The target is a SIR2-like domain-containing protein from Mesorhizobium, and the sequence used here may represent a single domain of it.

Target sequence: MRKLTELFLRKGKQKQEVENPGNIYIYKSKEEISTILITTFDVNPDHLEEIIVTTKRRLSGKNDRLIYLTNNPDFAMFRRHGVIFEYLPPLIEQRLHATDMPWQAYLRERWGLLLAKWRPRRVLAYGTTIDTFLEAAPATTVRKAPDTLKS

The binder is a 69-residue minibinder with this starting sequence: MSKVQQFGLELIEEVEKENPSVSKLKKIFEKYKEEIQLRIVIPNYEDPEKQKRFLKNTVVIIGENYLKE

Folding the sequences together gives this model.
């Protein structure tokens, strides 16, 4: 069956292969290795493993290092496949841990650090995009409403 | 307790100290690198409140996730 591969091929031509003037994905001075960053925000868990297997098969044929960026908390699944990944918390975790922090500004800063570290030559998005994920994050601080109520 | 759960606990214990050490956190990641595939940038911000926010909102969450395994 050609579900994910066919979808990837059809959308790969239109994917966020980012060559934005404001986002510099510099192909790196590491002589033979460059990075492909694969984002999997809000990917259906039933399909995530297939995405990993398929992208490993299709994209690891050259001197390209695959780095996954996800908001899926199933770290064991990534570990089972031996892939390198980074994690940004999903909205539910942001709300559980949202004390004195504007999550959107924080996550935008994390994104900048990720780009500076990995310097990917391509960013391929499955599920929602990094822009959509960042935009959904709380832009202001969120207070825990009833924590101090007297009862 | 598994090795990845021990990693999670060590992360949480360090972050919850009064003065968490970026150097120690990096050593914890290095100690368990064979058991985990997760990578993270741990910046060393000049502003201590910004540093604390990063640790609480990234490292603690990661530690809790491994601890739940």
């Amino acid at each position: 069956m050609r579900k994910l591969t066919e979808l990837f091929l059809r959308k790969g031509k239109q994917k966020q292969e980012v060559e934005n003037p404001g986002n510099i994905y510099i192909y790196k001075s590491k002589e033979e290795i460059s990075t492909i960053l694969i984002t999997t925000f809000d990917v259906n868990p039933d399909h995530l493993e297939e995405i990993i297997v398929t992208t490993k098969r299709r994209l690891s044929g050259k001197n390209d290092r695959l780095i996954y960026l996800t908001n899926n908390p199933d770290f064991a699944m990534f570990r089972r496949h031996g892939v390198i990944f980074e994690y940004l918390p999903p909205l539910i975790e942001q709300r559980l841990h949202a004390t004195d922090m504007p999550w959107q500004a924080y996550l935008r800063e994390r994104w900048g650090l990720l780009l500076a570290k990995w310097r990917p030559r391509r960013v391929l998005a499955y599920g929602t995009t990094i822009d959509t994920f960042l935009e959904a994050a709380p832009a202001t601080t969120v207070r825990k409403a009833p924590d101090t109520l007297k009862s | 307790m598994s090795k990845v759960q021990q990693f999670g606990l060590e992360l949480i214990e360090e972050v919850e100290k009064e003065n968490p050490s970026v150097s120690k956190l990096k050593k914890i990641f290095e100690k368990y690198k064979e058991e985990i595939q997760l990578r993270i940038v741990i910046p060393n911000y000049e502003d201590p409140e910004k540093q604390k926010r990063f640790l609480k909102n990234t490292v603690v969450i990661i530690g809790e996730n491994y601890l739940k395994e």

The site on the target includes a strand running from Phe85 to Tyr87, preceded by a loop that bears Gly82, Val83 and Ile84. Helices supply Phe75 and Arg79, along with a mixture of charged and hydrophobic side chains between Glu93 and Trp118. The binder meets this surface mainly through helix 3 and the loop leading into it.

Every structure and every effect on binding described here comes from computation rather than measurement. Each variant is made from the best design so far, called the current lead, and compared with it.

## Variant 1: L38R

Leu38, in the binder's loop, rests against the target's Phe85, and L38R exchanges it for arginine. The result is a large predicted loss, so the starting design remains the current lead. The variant cannot be placed reliably on the target, which leaves its contacts unknown. A long, charged side chain probably fits poorly where a compact, nonpolar one meets an aromatic ring.

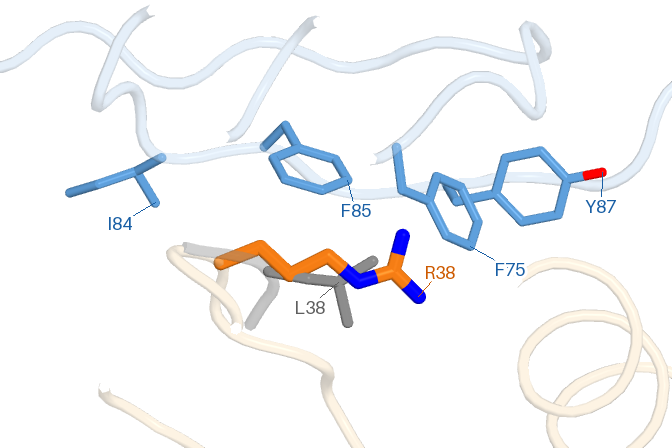
L38R is shown with the old side chain in gray, the new one in orange, and target residues Phe75, Ile84, Phe85 and Tyr87 in blue. The close-ups each come from a single predicted structure, whose polar contacts are dashed; the text counts only contacts that most of the models share.

## Variant 2: V4S

V4S alters a valine in helix 1 of the binder that lies against the target's Arg79. Predicted binding is weaker, and valine is kept. No dependable model of the complex emerges, but the small, polar serine may be less able to cover the aliphatic part of the arginine.

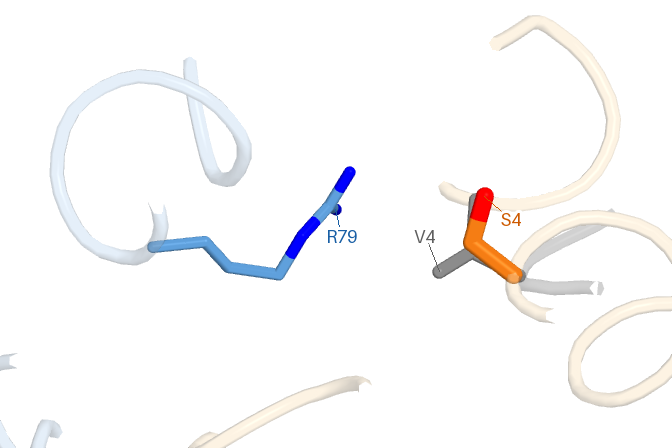
V4S is shown beside the target's Arg79.

## Variant 3: I40M

The binder's loop residue Ile40 only grazes Glu86, Arg110 and Lys117 of the target. Its replacement by methionine is predicted to be helpful, and I40M becomes part of the current lead. Met40 makes the same marginal contacts, while the binder's Gln37 loses touch with the target's Val83. These contacts do not explain the gain, although an unbranched, flexible side chain might let the loop settle more easily.

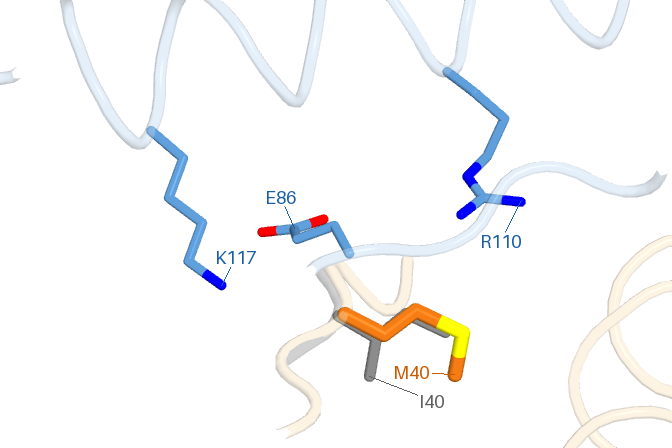
I40M is shown with target residues Glu86, Arg110 and Lys117.

## Variant 4: R39E

R39E reverses a charge in the binder's loop. Arg39 lies against the target's Ile84, Glu86 and Trp118, and its backbone hydrogen bonds to that of Phe85. The replacement brings a large predicted gain and is carried forward.

Glu39 preserves those contacts and adds a salt bridge to the target's Lys117. Elsewhere, the binder's Arg53 reaches the target's Asp100, and its Tyr66 leaves the target's Arg79. The likeliest reason for the gain is electrostatic, since an attraction to Lys117 takes the place of a probable repulsion.

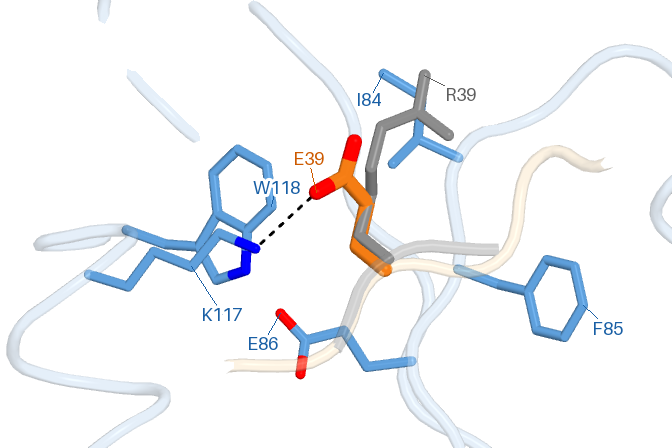
R39E is shown among target residues Ile84, Phe85, Glu86, Lys117 and Trp118.

## Variant 5: N65F

Asn65, in helix 3 of the binder, touches the target's Pro73 and Phe75 and hydrogen bonds to the Pro73 backbone. With N65F, predicted binding is weaker, and the current lead stands. Phenylalanine still touches both residues and reaches the target's Tyr87, but it cannot form the hydrogen bond. The binder's Thr58 also loses its bond to the target's Tyr106, and its Ile61 parts from the target's Glu93. The rigid ring may therefore shift the helix at a cost that outweighs the added contact.

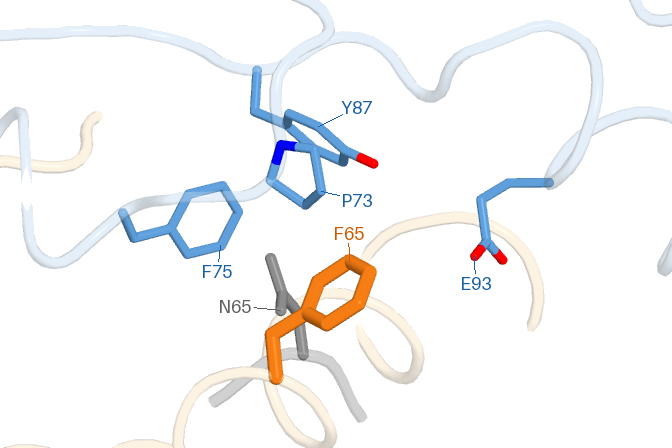
N65F is shown with Pro73, Phe75, Tyr87 and Glu93 of the target.

## Variant 6: Q37F/N57H/E64Q

Q37F/N57H/E64Q changes the binder's loop and helix 3 together. In the current lead, Gln37 touches the target's Gly82 and Val83 and shares a backbone hydrogen bond with Phe85. Asn57 sits against the target's Thr99, Trp103 and Tyr106, and Glu64 hydrogen bonds to its His97. The combination gives a predicted gain, and all three replacements enter the current lead.

Phe37 retains the glutamine's contacts and also covers the target's Arg79 and Phe85. His57 lies among the target's His97, Asp100, Met101 and Trp103, with a hydrogen bond to Asp100, whereas Gln64 has no lasting partner. The binder also gains a backbone hydrogen bond between Val41 and the target's Arg110, and a salt bridge between Lys56 and the target's Asp100, though Ile61 loses contacts. Either new ring could plausibly help, but this variant alone cannot divide the credit.

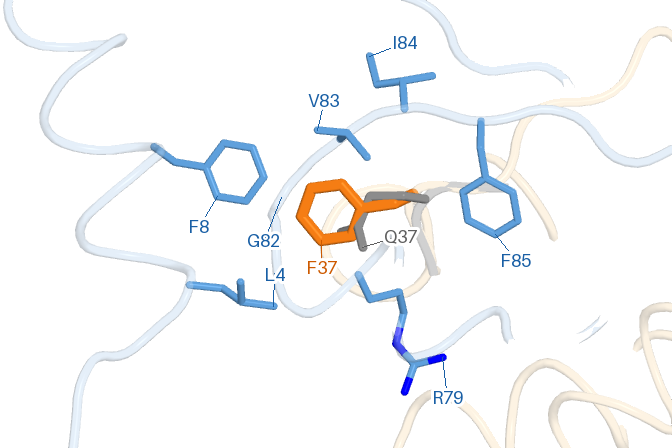
Q37F is shown with nearby target residues, including Arg79, Gly82, Val83 and Phe85.

## Variant 7: I36F/E39F/I62L

I36F/E39F/I62L spans helix 2, the loop and helix 3 of the binder. Ile36 brushes the target's Arg79 and Phe85, Glu39 pairs with its Lys117, and Ile62 touches its Phe75. Predicted binding is much weaker, and none of the replacements is kept.

Phe36 now leans on Arg79, and Leu62 meets the target's Tyr87 as well as Phe75. Phe39 maintains the nonpolar and backbone contacts but gives up the salt bridge, and the neighboring binder residues Phe37, Leu38 and Val41 lose contacts too. The missing charge is a reasonable suspect in view of R39E, although its effect is not isolated.

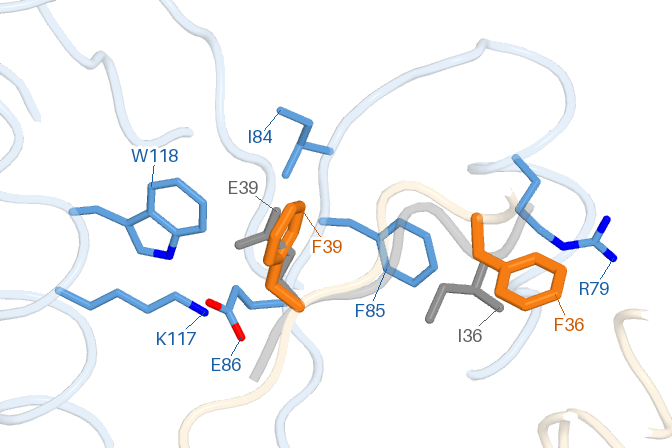
E39F and I36F are shown with target residues including Arg79, Phe85, Lys117 and Trp118.

## Variant 8: F37Q

F37Q restores glutamine where the binder's Phe37 spreads across the target's Arg79, Gly82, Val83 and Phe85. This is predicted to be very harmful, so phenylalanine stays. Gln37 keeps the backbone hydrogen bond to Phe85 but no longer nestles against that residue. The binder's Leu38, His57 and Tyr66 also lose interactions. This single replacement shows that Phe37 matters in the current lead, probably because its ring buries nonpolar surface and steadies the wider interface.

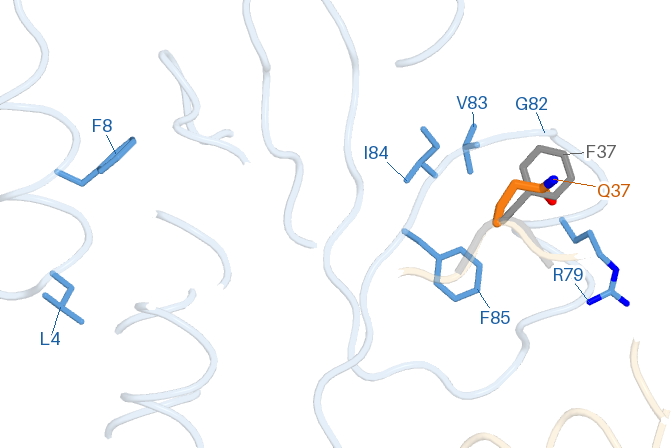
F37Q is shown with the target's Arg79, Gly82, Val83 and Phe85 among the surrounding residues.

## Variant 9: F37Q/H57Y/Q64K

Here F37Q, which removes the ring lying on the target's Arg79 and Phe85, is joined by H57Y and Q64K. The binder's His57 hydrogen bonds to the target's Asp100 and touches His97, Met101 and Trp103, while its Gln64 has no regular contact. A large predicted loss follows, leaving the current lead unchanged.

Tyr57 reproduces the histidine's contacts, and Lys64 stays unengaged. Gln37 holds only the target's Gly82 and the backbone bond to Phe85. The loss of Phe37 seems sufficient to account for the result.

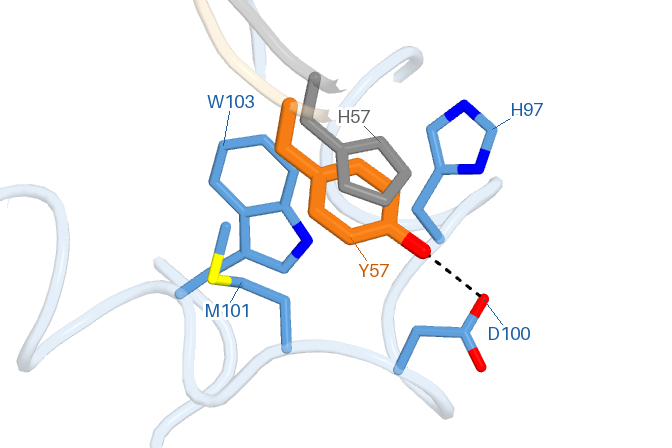
H57Y is shown among target residues His97, Asp100, Met101 and Trp103.

## Variant 10: F37Q/H57Y/V60Y

F37Q/H57Y/V60Y again replaces the binder's Phe37, beside the target's Phe85, and its His57, beside the target's Asp100. It also enlarges Val60, a helix 3 residue with no consistent target contact. Predicted binding is weaker, and the variant is set aside. Gln37 and Tyr57 behave as in the preceding variant, and Tyr60 finds no partner. Removing Phe37 is again the probable cause, but the contacts do not reveal why the loss is milder here.

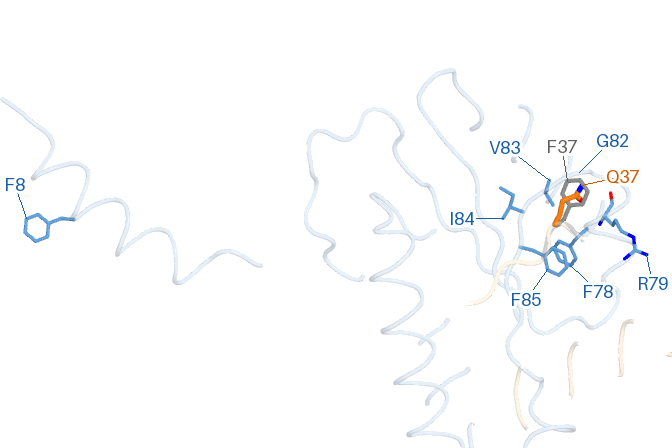
F37Q is shown near target residues including Phe78, Arg79, Gly82 and Phe85.

## Variant 11: V60Y

V60Y now appears alone, at a binder position where valine makes no sustained contact with the target. It is predicted to be harmless but offers no clear advantage, and it is not adopted. Tyr60 likewise stays off the target, which probably explains the tolerance despite some rearranged contacts elsewhere.

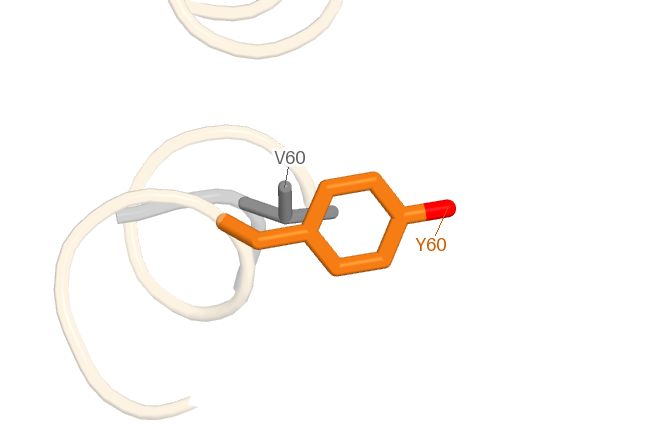
V60Y is shown with no target residue close enough to be drawn.

## Variant 12: Q64K

Q64K puts a positive charge on helix 3 of the binder, where Gln64 lacks a stable target partner. Predicted binding is essentially unchanged, and the current lead keeps glutamine. Lysine forms no lasting contact either, which suggests that it contributed little to the loss with F37Q/H57Y/Q64K.

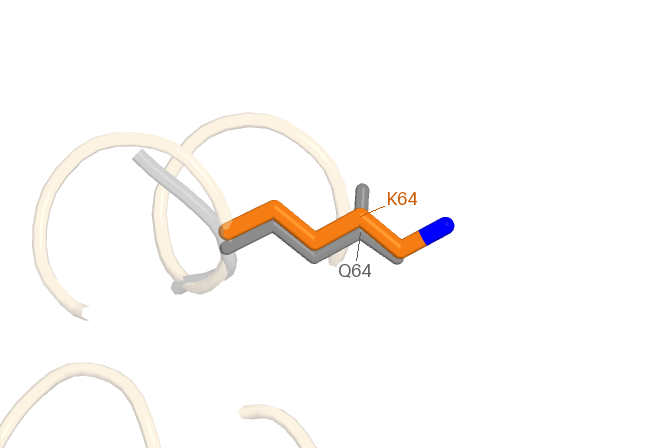
Q64K is shown without target residues, as none lies near enough.

## Variant 13: E35L/I36Y/K56R

E35L/I36Y/K56R affects binder helices 2 and 3. Glu35 and Ile36 skim the target's Arg79, Ile36 also skims Phe85, and Lys56 forms a salt bridge with the target's Asp100. Together the replacements cause a large predicted loss and are dropped. The bound arrangement is too uncertain to assign contacts or blame. Both this variant and I36F/E39F/I62L put an aromatic ring at position 36, so crowding there is possible but unproven.

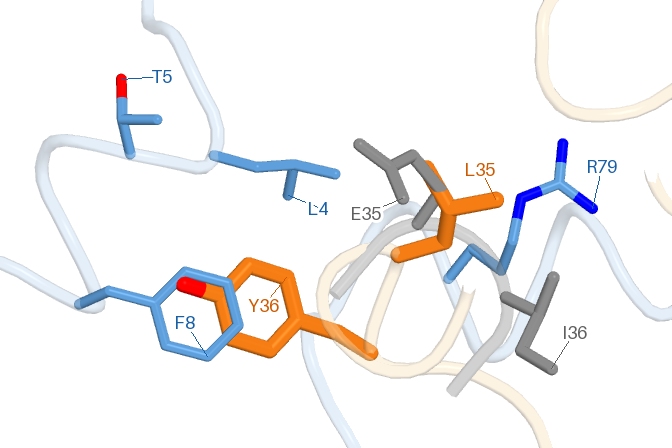
I36Y and E35L are shown with the variant laid onto the earlier design's pose, near target residues Leu4, Thr5, Phe8 and Arg79.

## Variant 14: R53H

The binder's Arg53, in helix 3, lies against the target's Met101. R53H leaves predicted binding about the same, and arginine is retained. Histidine also meets Met101, so this contact apparently needs neither the length nor the full charge of arginine.

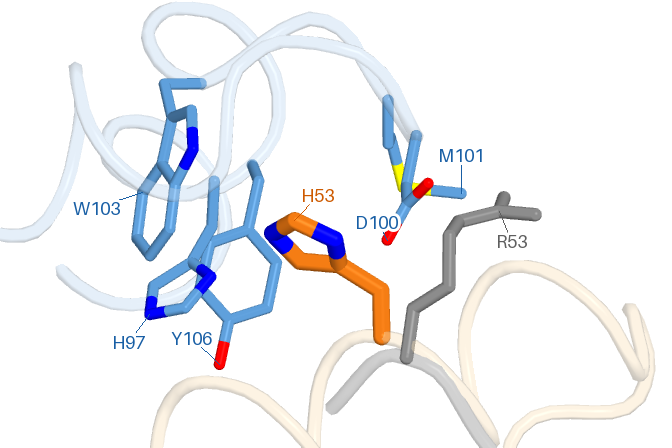
R53H is shown with target residues His97, Asp100, Met101, Trp103 and Tyr106.

## Variant 15: E39F/F54H/Y66Q

E39F/F54H/Y66Q replaces the binder's Glu39, partner of the target's Lys117, along with two aromatic residues of helix 3. Phe54 covers the target's Tyr106 and Arg110, and Tyr66 covers its Phe75 and Arg79. The set is predicted to be very harmful and is not carried forward.

Phe39 lacks the salt bridge. His54 stays on Tyr106 and gains a backbone hydrogen bond there but loses Arg110, while Gln66 holds only Phe75. Lost charge pairing and reduced aromatic surface may both contribute, in unknown shares.

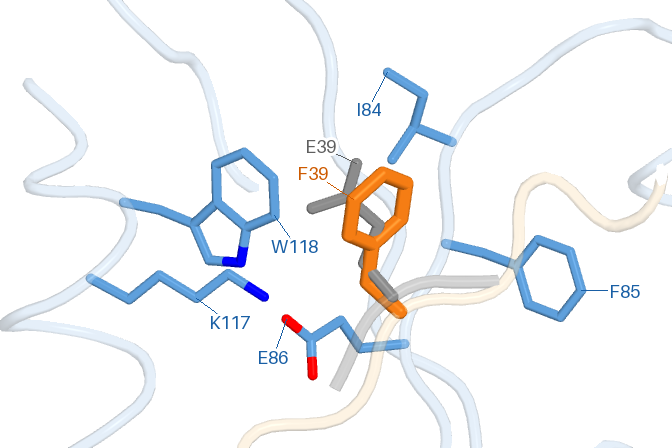
E39F is shown beside the target's Ile84, Phe85, Glu86, Lys117 and Trp118.

## Variant 16: L38Y

In the current lead, the binder's Leu38 contacts both Phe75 and Phe85 of the target. L38Y produces a predicted loss, and leucine remains. Tyr38 touches the target's Phe85, Glu86 and Tyr87 and hydrogen bonds to the Tyr87 backbone, but it leaves Phe75. The bond between the binder's Val41 and the target's Arg110 also disappears. The larger side chain probably fits only by displacing the loop, so new contacts need not mean a better interface.

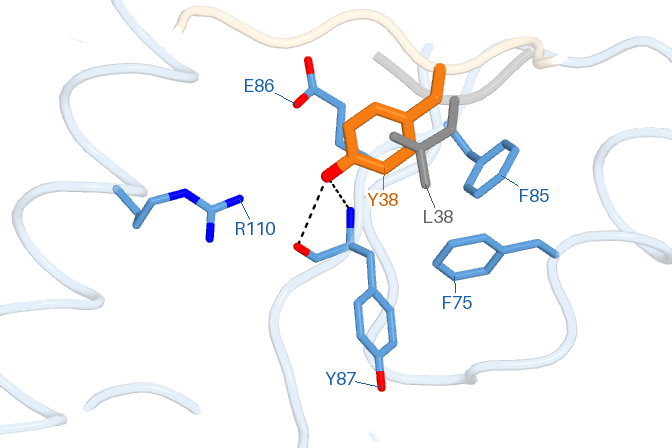
L38Y is shown with target residues Phe75, Phe85, Glu86, Tyr87 and Arg110.

## Variant 17: N65K

N65K replaces the binder's Asn65, which in the current lead touches only the target's Phe75. There is no clear predicted gain or loss, and asparagine is kept. Lys65 additionally reaches the target's Pro73 and Tyr87 and forms a salt bridge with Glu93. Losses elsewhere may offset this, among them the salt bridge between the binder's Lys56 and the target's Asp100. A flexible chain may be easier to accommodate here than phenylalanine, although N65F was made in an earlier lead.

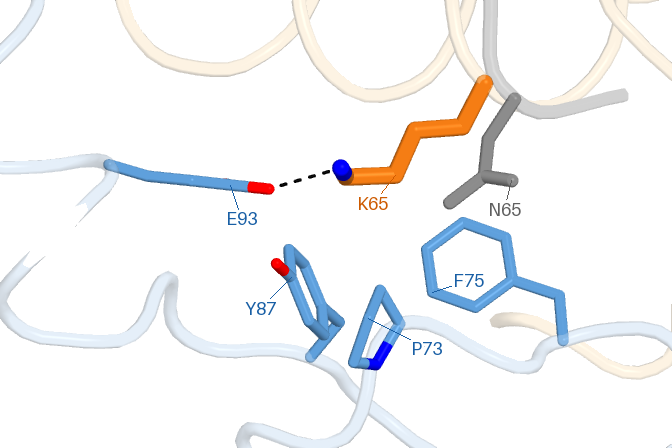
N65K is shown among target residues Pro73, Phe75, Tyr87 and Glu93.

## Variant 18: E34K

E34K reverses the charge of Glu34, a residue in binder helix 2 with no persistent target contact. The replacement is predicted to be neutral, and the current lead stays as it is. Lys34 is similarly unengaged, so its charge probably matters little. The binder's Pro43 loses contact with the target's Leu113 at no evident cost.

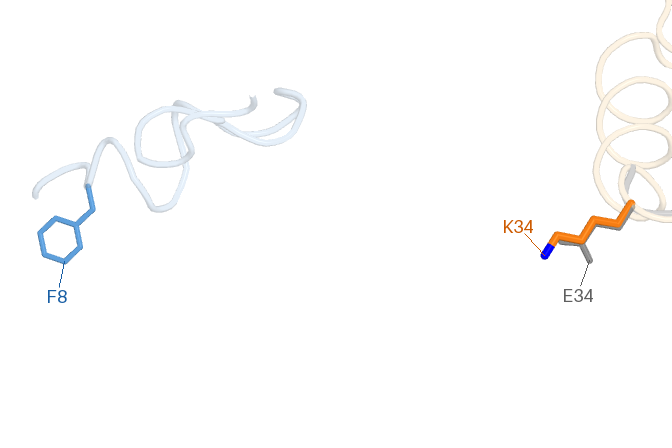
E34K is shown with the target's Phe8.

## Variant 19: L38W

L38W introduces tryptophan where the binder's Leu38 meets the target's Phe75 and Phe85. Predicted binding is far weaker, and the replacement is discarded. No trustworthy bound structure is obtained. Taken with the arginine and tyrosine variants, the result suggests a space that suits leucine and cannot readily take a larger side chain, even a hydrophobic one.

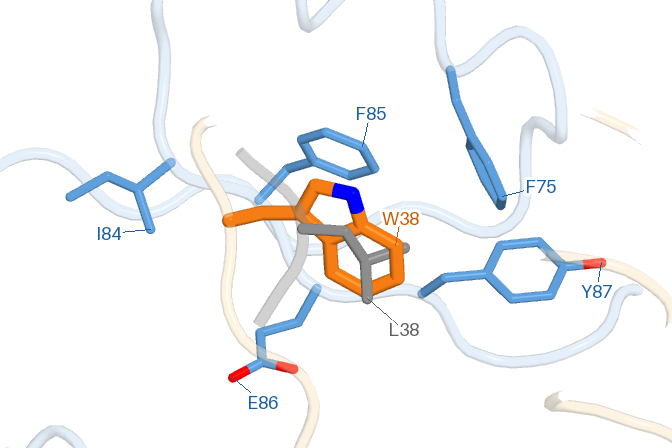
L38W is shown with target residues Phe75, Ile84, Phe85, Glu86 and Tyr87.

## The best design and what the target favors

The best design is variant 6, which carries Q37F/R39E/I40M/N57H/E64Q relative to the start. Its predicted binding is much stronger than that of the starting design, and its interface is modelled with confidence.

Final sequence: MSKVQQFGLELIEEVEKENPSVSKLKKIFEKYKEEIFLEMVIPNYEDPEKQKRFLKHTVVIIGQNYLKE

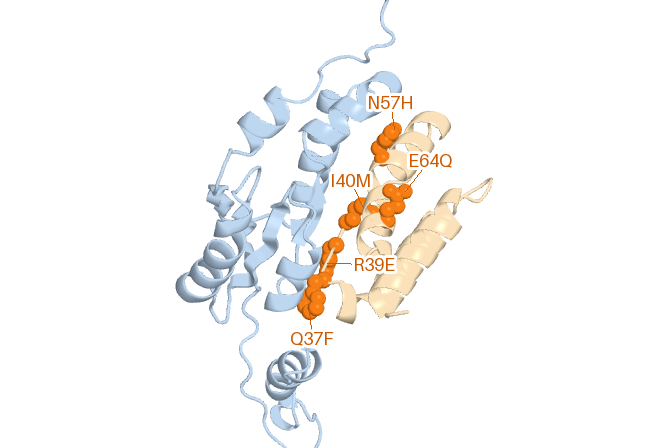
The whole final complex is shown with the target in pale blue, the binder in pale orange, and the side chains that differ from the start as orange spheres.

Above all, the predictions favor a binder loop that pairs its backbone with the target's Phe85 and presents a particular run of side chains. Position 37 calls for phenylalanine to cover the target's Arg79 and Phe85. Position 38 suits a compact leucine against Phe75 and Phe85, and position 39 an acidic glutamate facing Lys117. Methionine is preferred to isoleucine at binder position 40, for unclear reasons, and valine to serine at position 4.

Helix 3 supplies most of the remaining modelled interface. Its Phe54 lies on the target's Tyr106 and Arg110, its Lys56 and His57 engage Asp100, and its Tyr66 covers Phe75 and Arg79, although no variant isolates their individual contributions. Binder positions 34, 53, 60 and 64 tolerate the single replacements examined, and position 65 accepts lysine.

The predictions argue against glutamine at binder position 37, larger or charged residues at 38, arginine at 39 and phenylalanine at 65. Aromatic residues at 36 and 39 also appear best avoided, though that evidence comes only from combined replacements.